The target is pyruvate dehydrogenase E1 component subunit alpha, from Bacteria.

Target sequence: MALSEARKRELLRQMYTIRAFEEKAEQLYALGKVHGTMHLSIGEEASAVGSIAALRPDDLILSTHRGHGHCIAKGADLNRMMAEFMGKESGYCRGRGGSMHIADLEGGNLGANGVVGGGIPIAVGVGLSLKMQKRDQIILCFFGDGAANTGPFHESLNMAAIWKLPVVYVCENNQYAMSFSVKRAFAIEHISDRAAAYGMPGVTVDGNDLLAVYEAVSQAAKRAREGEGPTLVENVTYRWRGHSKSDANRYRTREEIEAWKKKCPIKRFRAHLIEEGVLTEEEADRIEQEAYAAIDAAVAFAEASPEPDLSTIEEGVYA

Starting binder sequence: ETFREFVEKLLKDDGFSDVSFAMFFKGFILMGNYEEAREILEVMKEESDNKEIIEMLERMLEKV

Predicted complex (target, then binder):
Amino acid sequence: MALSEARKRELLRQMYTIRAFEEKAEQLYALGKVHGTMHLSIGEEASAVGSIAALRPDDLILSTHRGHGHCIAKGADLNRMMAEFMGKESGYCRGRGGSMHIADLEGGNLGANGVVGGGIPIAVGVGLSLKMQKRDQIILCFFGDGAANTGPFHESLNMAAIWKLPVVYVCENNQYAMSFSVKRAFAIEHISDRAAAYGMPGVTVDGNDLLAVYEAVSQAAKRAREGEGPTLVENVTYRWRGHSKSDANRYRTREEIEAWKKKCPIKRFRAHLIEEGVLTEEEADRIEQEAYAAIDAAVAFAEASPEPDLSTIEEGVYA
Amino acid sequence: ETFREFVEKLLKDDGFSDVSFAMFFKGFILMGNYEEAREILEVMKEESDNKEIIEMLERMLEKV
Repeated sequence: MALSEARKRELLRQMYTIRAFEEKAEQLYALGKVHGTMHLSIGEEASAVGSIAALRPDDLILSTHRGHGHCIAKGADLNRMMAEFMGKESGYCRGRGGSMHIADLEGGNLGANGVVGGGIPIAVGVGLSLKMQKRDQIILCFFGDGAANTGPFHESLNMAAIWKLPVVYVCENNQYAMSFSVKRAFAIEHISDRAAAYGMPGVTVDGNDLLAVYEAVSQAAKRAREGEGPTLVENVTYRWRGHSKSDANRYRTREEIEAWKKKCPIKRFRAHLIEEGVLTEEEADRIEQEAYAAIDAAVAFAEASPEPDLSTIEEGVYA
Repeated sequence: ETFREFVEKLLKDDGFSDVSFAMFFKGFILMGNYEEAREILEVMKEESDNKEIIEMLERMLEKV
């Protein structure tokens, strides 16, 4: 399906909104306003936005413990998300879910599971339920590369393929470029190569290319919806940290800058849209400013929100 | 073939571990398929000795 110019502008806005949320979350954590474990998805915006853009609004997703981008792409209320992140009463889980446990059932986000890869077999149950109910919806299941070596991964993909369930499996592989541990954990080059063992299509895409992600997931979603079964889509993301400054002679400094720009899915999509004439620089700047303003507003909302009941404070005293 | 017989084969013959079966069950709960979820739970009670997982599933179903 070709994306309209208006839709492309909205997808850019979503990526900026995710980035702004994640940057603010990082700042709040550094200021001590958020406690506990924090798992961010900075750099994976195109995987979340591109994948979910391929779905109908009534389609379902299963998220991960790095699910802020999935929530935002699926249309979550930014005020409630920020309130949840900051441990406030008005959050989706009344402040108790934090960074890892946001669900928005009305919006079709069935949530995340605390167990690595737990969504993978849940998606089989959801997919079978959809088929039994004769609904034309699909379920898209996100998971990280760490889940691909588990028994439930094998068991679930096998049965999803045999039953031709309306499931799209999306692996967000963000260790490929930054860690050789992925190569040590897999005998194959691409996790999506495993799909053939289960009789389903597998495709690996540049997860920082929003349009490539959208195209791959659109084809997978079409298959799933038409009763042809699941697809395993592997979105390869890149994480890049600057090298030491001692290695940054004139050319290496420029190379670090270019590598960083090549890894930013937002800059890539923005530049692409400007080159195509979908946006001017000024229009893109306005979209960016509006996204950051929306996140600032969400923080203000969350800061004004009351904290949970005092009874939970007493529970912590006795631990 | 009944849904119960189908689920029995899934657990016994098709290689679903207790954990995968429990998560499969949760999928039915999320979709509001409680009659089928009860049948899945009964199969789990008959075929598994994992009492902690069974009790967890019972609690999930009691909330609906």

Every structure and every binding outcome described here is computed; none has been measured.

The first design carries one mutation, Met23Val, in the binder's second helix. It is expected to hurt binding badly, so the starting sequence remains the baseline. Met23 lies against target residues Pro121 and Ile122, and Val23 still reaches both. The listed contacts therefore don't account for so large a drop. A plausible reason is size: valine is shorter than methionine and probably covers less of this greasy surface.

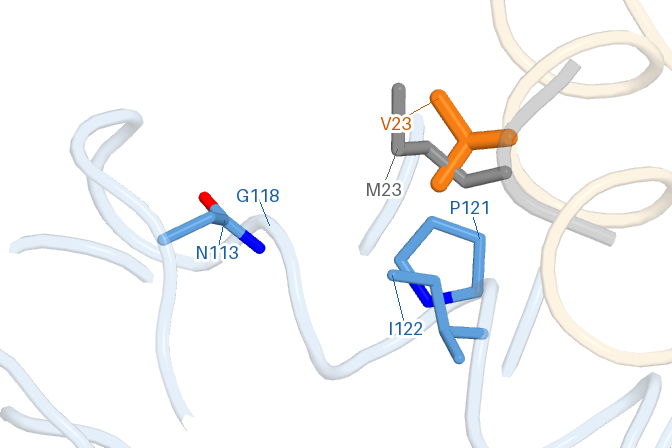
Binder mutation Met23Val beside target residues Asn113, Gly118, Pro121 and Ile122, with the old side chain in gray, the new one in orange and the target in blue. Here and below, any dashes link polar atoms that lie close in one sampled model; the text counts only contacts that most of the models share.

The next design combines Leu10Ile in helix 1, Phe16Ser and Ser17Thr in the loop that follows, and Leu30Met in helix 2. Predicted binding is greatly reduced, and the baseline stands. In the baseline, Leu10 packs against target Met159 and Trp163, while Phe16 covers target Glu155 and Met159. Ile10 keeps only Trp163, and Ser16 hardly meets its former partners. Thr17 retains the hydrogen bond from its backbone to target Glu155 but loses the second bond that Ser17 makes to that residue. Met30 does gain contact with target Leu110 and Ile122, which evidently isn't enough to compensate. The small, polar Ser16 likely gives up useful nonpolar cover, though the four changes can't be separated.

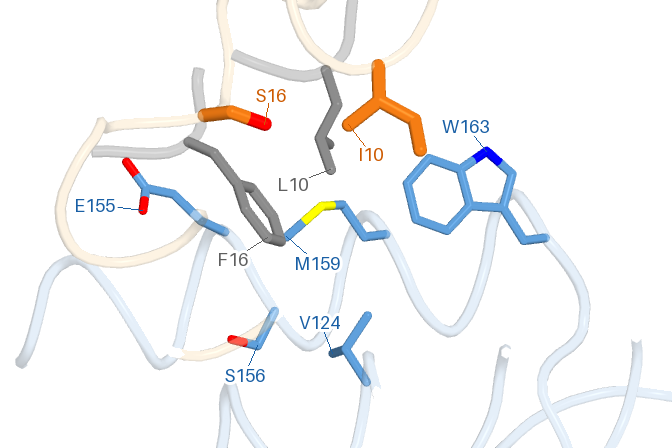
Binder mutations Leu10Ile and Phe16Ser near target residues Val124, Glu155, Ser156, Met159 and Trp163.

Phe24Leu, in the middle of helix 2, is tested alone. It is predicted to destabilize the complex, by a clear but not extreme margin, and isn't kept. Phe24 sits on target Val124, Gly125 and Leu128. Leu24 holds the first two and loses Leu128, and the neighboring binder residue Phe28 also loses its contact with Gly125. Leucine is nonpolar too, so the likely shortfall is the size of the aromatic ring rather than greasiness.

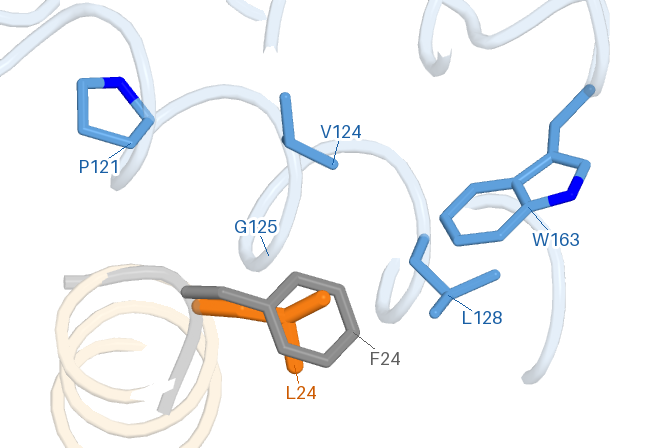
Binder mutation Phe24Leu beside target residues Pro121, Val124, Gly125, Leu128 and Trp163.

The same position then receives a charge, as Phe24Lys. Predicted binding falls steeply, and Phe24 stays in the baseline. Lys24 isn't idle: it forms a salt bridge with target Glu155 and touches target Pro121, Val124 and Met159. But contact with Gly125 and Leu128 disappears, Leu10 lets go of Trp163, and Ser17 loses both of its hydrogen bonds to Glu155. Met23 picks up target Val115, a small gain. The new salt bridge probably can't repay the loss of an aromatic side chain from a largely nonpolar surface, together with the contacts lost around it.

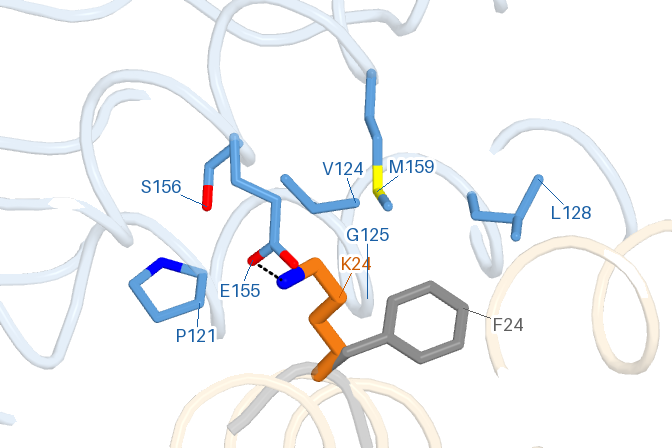
Binder mutation Phe24Lys near target residues Pro121, Val124, Gly125, Leu128, Glu155, Ser156 and Met159.

Leu10Trp enlarges a side chain near the end of helix 1. The mutation is expected to hurt, plainly though not drastically, and Leu10 is retained. Leu10 rests on target Met159 and Trp163; Trp10 keeps no steady contact with the target at all. Tryptophan offers more nonpolar surface, but here its bulk probably doesn't fit the space that leucine fills.

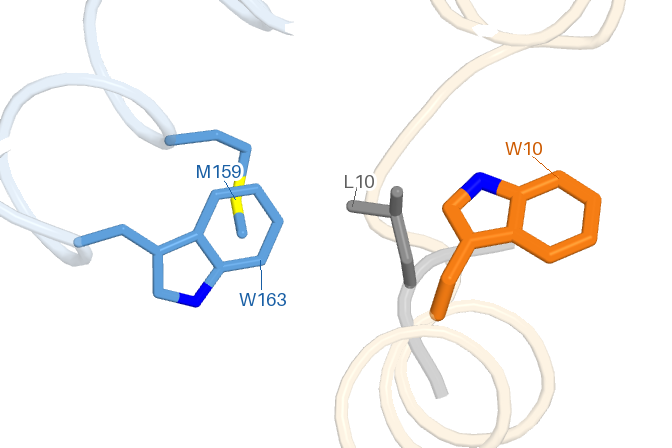
Binder mutation Leu10Trp beside target residues Met159 and Trp163.

A broader design joins Phe3Asn in helix 1, Phe16Leu and Ser17Ala in the loop, and Met23Ile in helix 2. It is predicted to be far weaker than the baseline, which doesn't change. The model can't place this binder on the target with any certainty, so no new contacts can be read for the four residues. What is at stake is clear from the baseline: Phe3 on target Met132, Phe16 on Glu155 and Met159, two hydrogen bonds from Ser17 to Glu155, and Met23 on Pro121 and Ile122. Asn3 and Ala17 each alter the polarity of their site, but the blame can't be divided among the four.

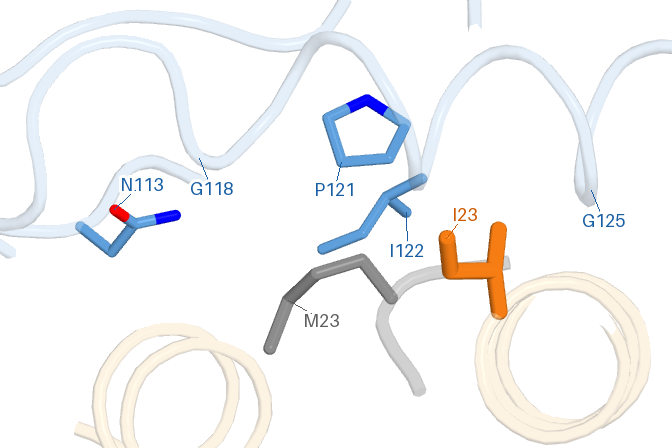
Binder mutation Met23Ile near target residues Asn113, Gly118, Pro121, Ile122 and Gly125.

Met23Phe, in helix 2, is paired with Asn33Met, in the loop after that helix. Together they are expected to help, and both enter the new baseline. Met23 touches target Pro121 and Ile122; Phe23 keeps these and adds Asn113, Val115 and Gly118. Asn33 makes hydrogen bonds to target Ser129 and Gln133 and also packs on Gln133. Met33 gives up the hydrogen bonds but packs on Ser129, Met132 and Gln133. The larger nonpolar surface at both positions is a reasonable explanation, although the pair doesn't show how much each contributes.

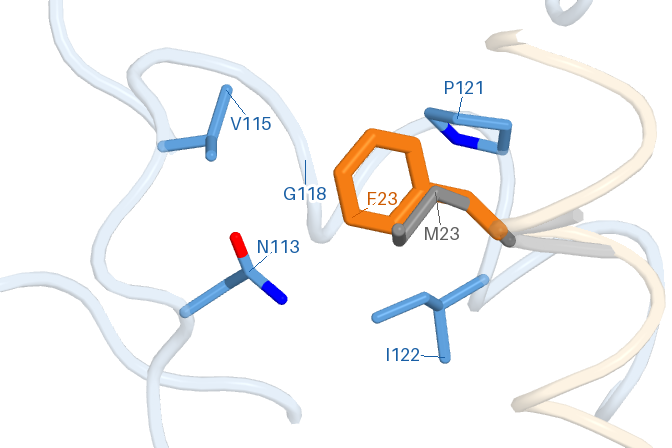
Binder mutation Met23Phe beside target residues Asn113, Val115, Gly118, Pro121 and Ile122.

Two aromatic residues of helix 2 become polar in the design with Phe24Asn and Phe28Gln. Predicted binding is much reduced, and neither mutation is carried forward. Phe24 covers target Val124, Gly125 and Leu128, whereas Asn24 makes only faint contact around Pro121, Val124 and Gly125. Phe28 covers Gly125, Leu128 and Met132; Gln28 keeps Gly125 alone. Elsewhere on the binder, Phe16 loses target Ser156, Lys26 loses Ile122 and Glu36 loses Met132. Replacing two large nonpolar side chains with polar ones likely strips cover from this greasy patch, though the design doesn't say which replacement costs more.

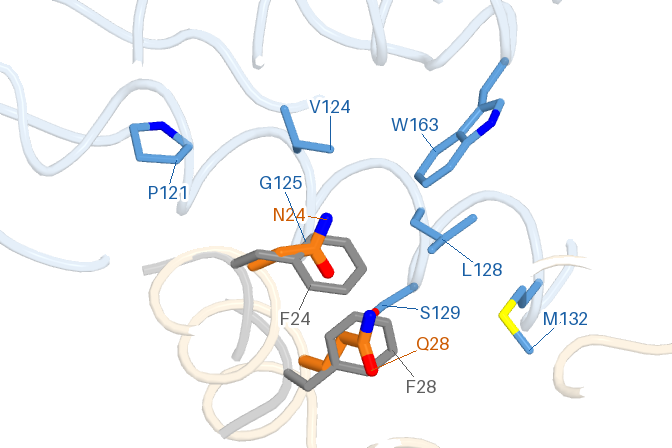
Binder mutations Phe24Asn and Phe28Gln near target residues Pro121, Val124, Gly125, Leu128, Ser129, Met132 and Trp163.

Ser20Asn and Phe23Ala both fall in helix 2. The combination is predicted to destabilize the complex to a plain degree, so Ser20 and Phe23 remain. Asn20 preserves the hydrogen bond to target Glu155 and adds packing on Pro152. Ala23, by contrast, keeps only Pro121 of the five target residues that Phe23 covers. Leu10 loses Met159, Phe16 loses Ser156 and Glu36 loses Met132, while binder Lys63 gains target Tyr318. The small alanine side chain probably leaves the surface around Pro121 poorly filled, but Ser20Asn hasn't been tested apart from it.

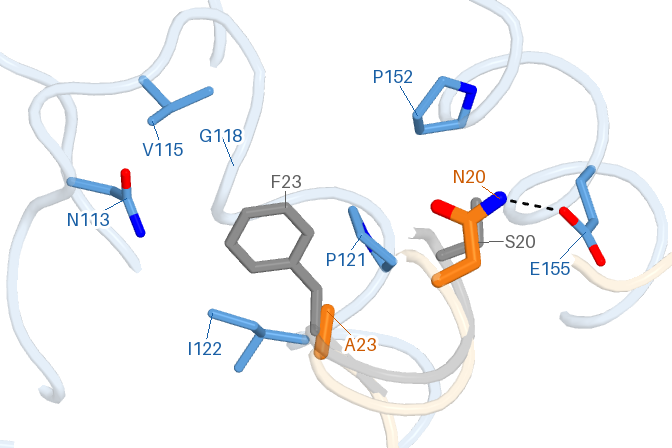
Binder mutations Ser20Asn and Phe23Ala beside target residues Asn113, Val115, Gly118, Pro121, Ile122, Pro152 and Glu155.

The next set spans three helices: Arg4Lys and Phe6Met in helix 1, Phe28Leu in helix 2 and Glu55Arg in helix 4. Predicted binding is essentially unchanged, and the baseline is left as it is. Positions 4 and 55 have no steady target contact before or after. Phe6 touches target Leu128 and Trp163, and Met6 keeps only Trp163. Leu28 holds Gly125 but not Leu128 or Met132. Glu36 also loses Met132, while Leu30 gains Leu110. Both substitutions at the interface remain nonpolar, which may be why the narrower contacts carry no visible penalty.

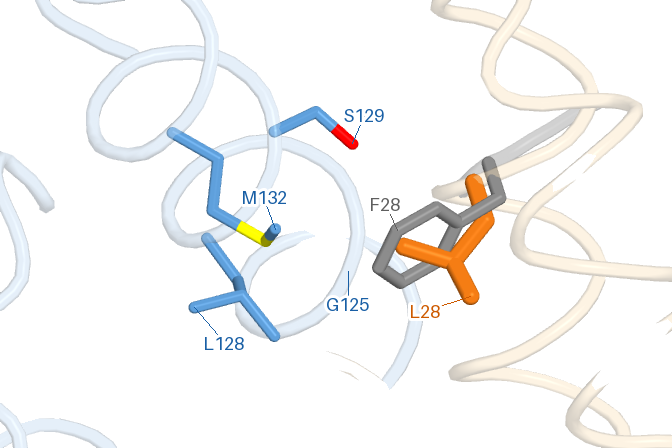
Binder mutation Phe28Leu near target residues Gly125, Leu128, Ser129 and Met132.

Leu10Ala cuts the helix 1 side chain down instead of enlarging it. The predicted effect is about nil, and Leu10 stays. Ala10 still meets target Trp163 but no longer Met159, and Phe16 loses Ser156. Since alanine is small and nonpolar, it probably sits here without disturbing its surroundings, unlike the much bulkier tryptophan.

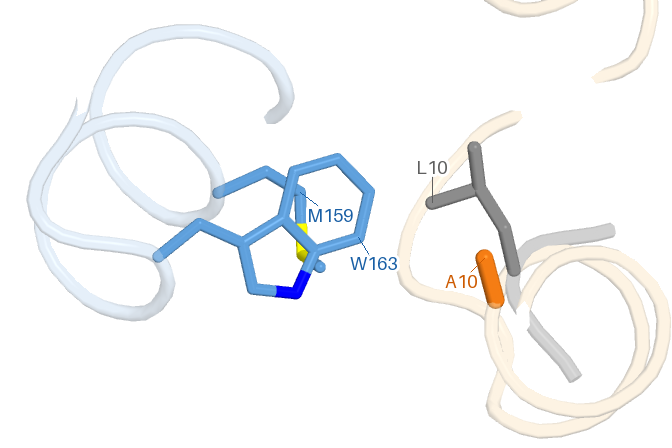
Binder mutation Leu10Ala beside target residues Met159 and Trp163.

Acidic residues replace two aromatics in the design with Phe16Asp, in the loop, and Phe23Glu, in helix 2. It is expected to bind far more weakly, and neither change is adopted. Phe16 packs on target Val124, Glu155, Ser156 and Met159; Asp16 has no steady contact. Glu23 keeps Pro121 and loses Asn113, Val115, Gly118 and Ile122. Both of Ser17's hydrogen bonds to Glu155 vanish as well. A negative charge at position 16 is probably unwelcome near the target's own acidic Glu155, but the separate costs of the two mutations are unknown.

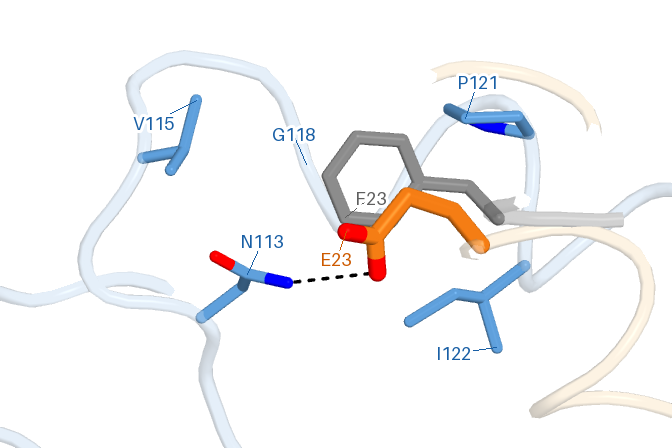
Binder mutation Phe23Glu near target residues Asn113, Val115, Gly118, Pro121 and Ile122.

Leu10Met, Ser17Gln, Val19Leu and Gly27Trp are introduced together. This design is predicted to be much worse than the baseline, which carries on unaltered. Its position on the target can't be modelled with confidence, so the new side chains have no contacts worth interpreting. In the baseline, Leu10 and Ser17 engage the target, Val19 has no steady contact, and Gly27 only grazes Ile122, Gly125, Val126 and Ser129. Putting a large tryptophan where glycine runs so close to the target could plausibly cause a clash, but that remains a suspicion with four changes present.

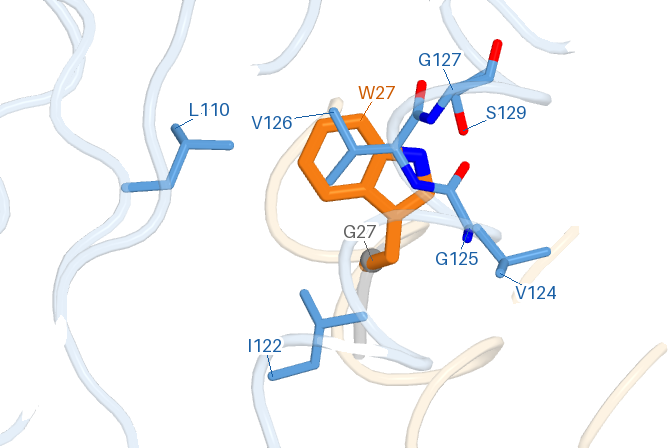
Binder mutation Gly27Trp, laid onto the earlier design's pose, near target residues Leu110, Ile122, Val124, Gly125, Val126, Gly127 and Ser129.

Another four-part design has Phe6Met in helix 1, Phe16Met in the loop, Phe28Leu in helix 2 and Leu57Met in helix 4. Predicted binding is unchanged within the resolution of the comparison, and none of the four is kept. Met6 retains target Trp163 but not Leu128, and Leu28 retains Gly125 but not Leu128 or Met132. Met16 has only light contact with Glu155 and Met159. Position 57 doesn't steadily touch the target in either form. All the replacements are nonpolar, which may help the binder tolerate the thinner contacts.

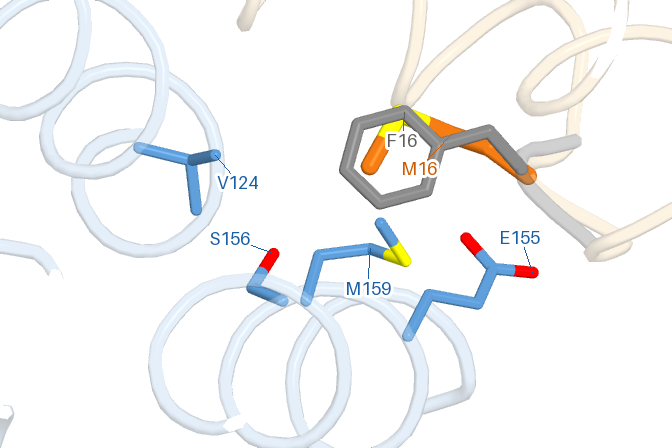
Binder mutation Phe16Met beside target residues Val124, Glu155, Ser156 and Met159.

Phe3Leu in helix 1 and Glu36Gln in helix 3 alter two residues that meet the same target side chain. The pair is predicted to be neutral, and the baseline keeps Phe3 and Glu36. Leu3 packs on target Met132 just as Phe3 does, while Gln36 makes weaker contact with it than Glu36. Retaining a nonpolar residue at position 3 probably preserves most of what matters there.

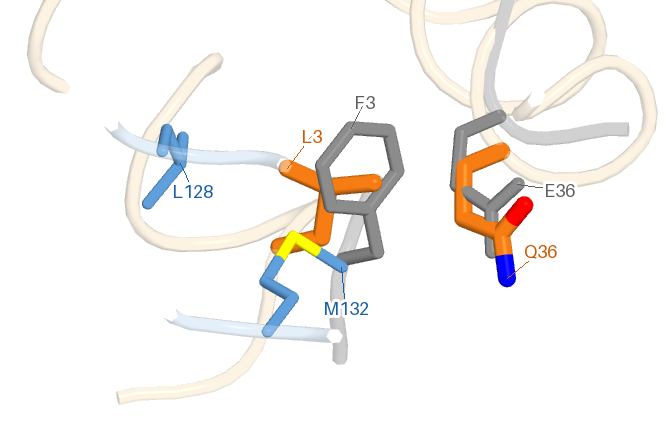
Binder mutations Phe3Leu and Glu36Gln near target residues Leu128 and Met132.

Lys26Gln is a single mutation in helix 2. It is predicted to stabilize the complex, and Gln26 joins the baseline. Both Lys26 and Gln26 pack on target Ile122, so the direct contact is the same; nearby, Leu30 gains target Leu110. Removing a positive charge beside nonpolar Ile122 may help, but the contacts only partly explain the improvement.

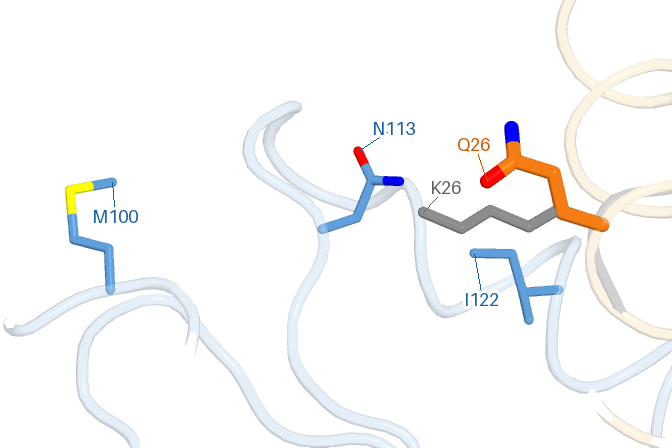
Binder mutation Lys26Gln beside target residues Met100, Asn113 and Ile122.

Phe6Met, Lys12Gln and Asp13Glu in helix 1 are combined with Glu47His in helix 3. Predicted binding is improved, and all four mutations are taken into the baseline. Met6 packs on target Leu128 and Trp163, as Phe6 does. Positions 12, 13 and 47 have no steady target contact in either form. The visible gains lie elsewhere: Phe16 adds Val124 and Phe24 adds Trp163. Which mutation brings them about isn't resolved, and the contacts give no firm reason for the benefit.

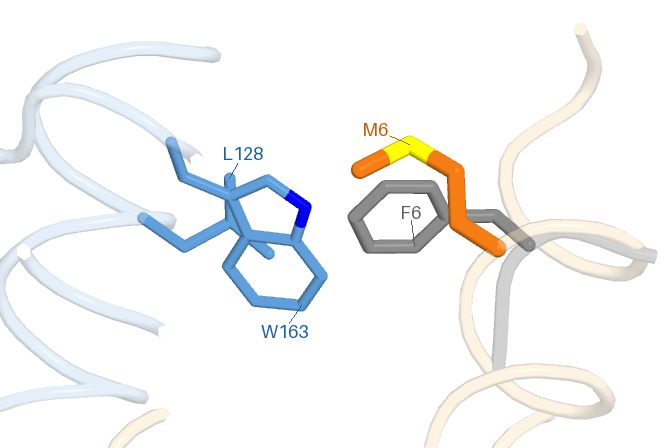
Binder mutation Phe6Met near target residues Leu128 and Trp163.

This last baseline is the best design overall, and it is predicted to bind far better than the starting sequence. It combines Phe6Met, Lys12Gln, Asp13Glu, Met23Phe, Lys26Gln, Asn33Met and Glu47His.

Final binder sequence: ETFREMVEKLLQEDGFSDVSFAFFFQGFILMGMYEEAREILEVMKEHSDNKEIIEMLERMLEKV

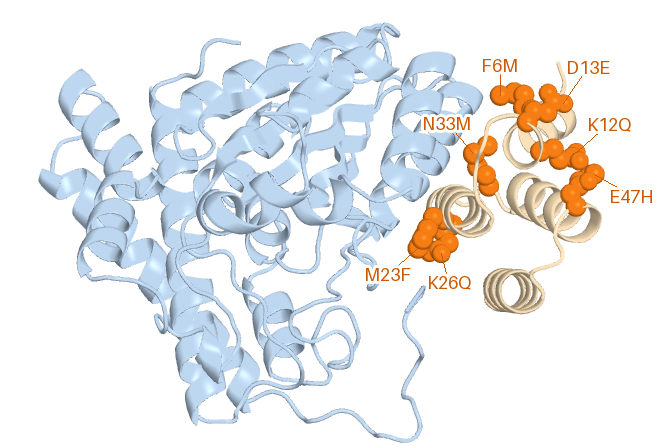
The whole final complex, with the target in pale blue, the binder in pale orange and the side chains that differ from the start shown as orange spheres.

Taken together, the predictions favor a binder that lays a nonpolar helix 2 across the target's surface from Asn113 to Met132, with helix 1 and its following loop covering Glu155, Met159 and Trp163. Position 24 has the clearest demand: keep phenylalanine, since leucine alone is worse and lysine alone is much worse, even with a salt bridge. At position 23, phenylalanine is favored, with the caution that it arrived alongside Met33; valine alone is poor, and alanine and glutamate appear only in losing combinations. Position 28 seems to accept phenylalanine or leucine, while glutamine there belongs to a design that fares badly.

Position 10 wants a modest nonpolar residue: leucine and alanine are predicted to be equivalent, and tryptophan is too much. Methionine is a reasonable choice at position 6, and leucine appears tolerable at position 3. Position 16 is best kept large and nonpolar, as phenylalanine or perhaps methionine; serine and aspartate occur only in designs that lose heavily. Ser17 is worth preserving for its hydrogen bonds to target Glu155, although its own share has never been isolated. At position 26, uncharged glutamine is preferred to lysine. Above all, avoid placing charged or small polar side chains against the nonpolar patch around Pro121, Val124 and Leu128, and don't assume that one new polar contact will pay for lost nonpolar cover.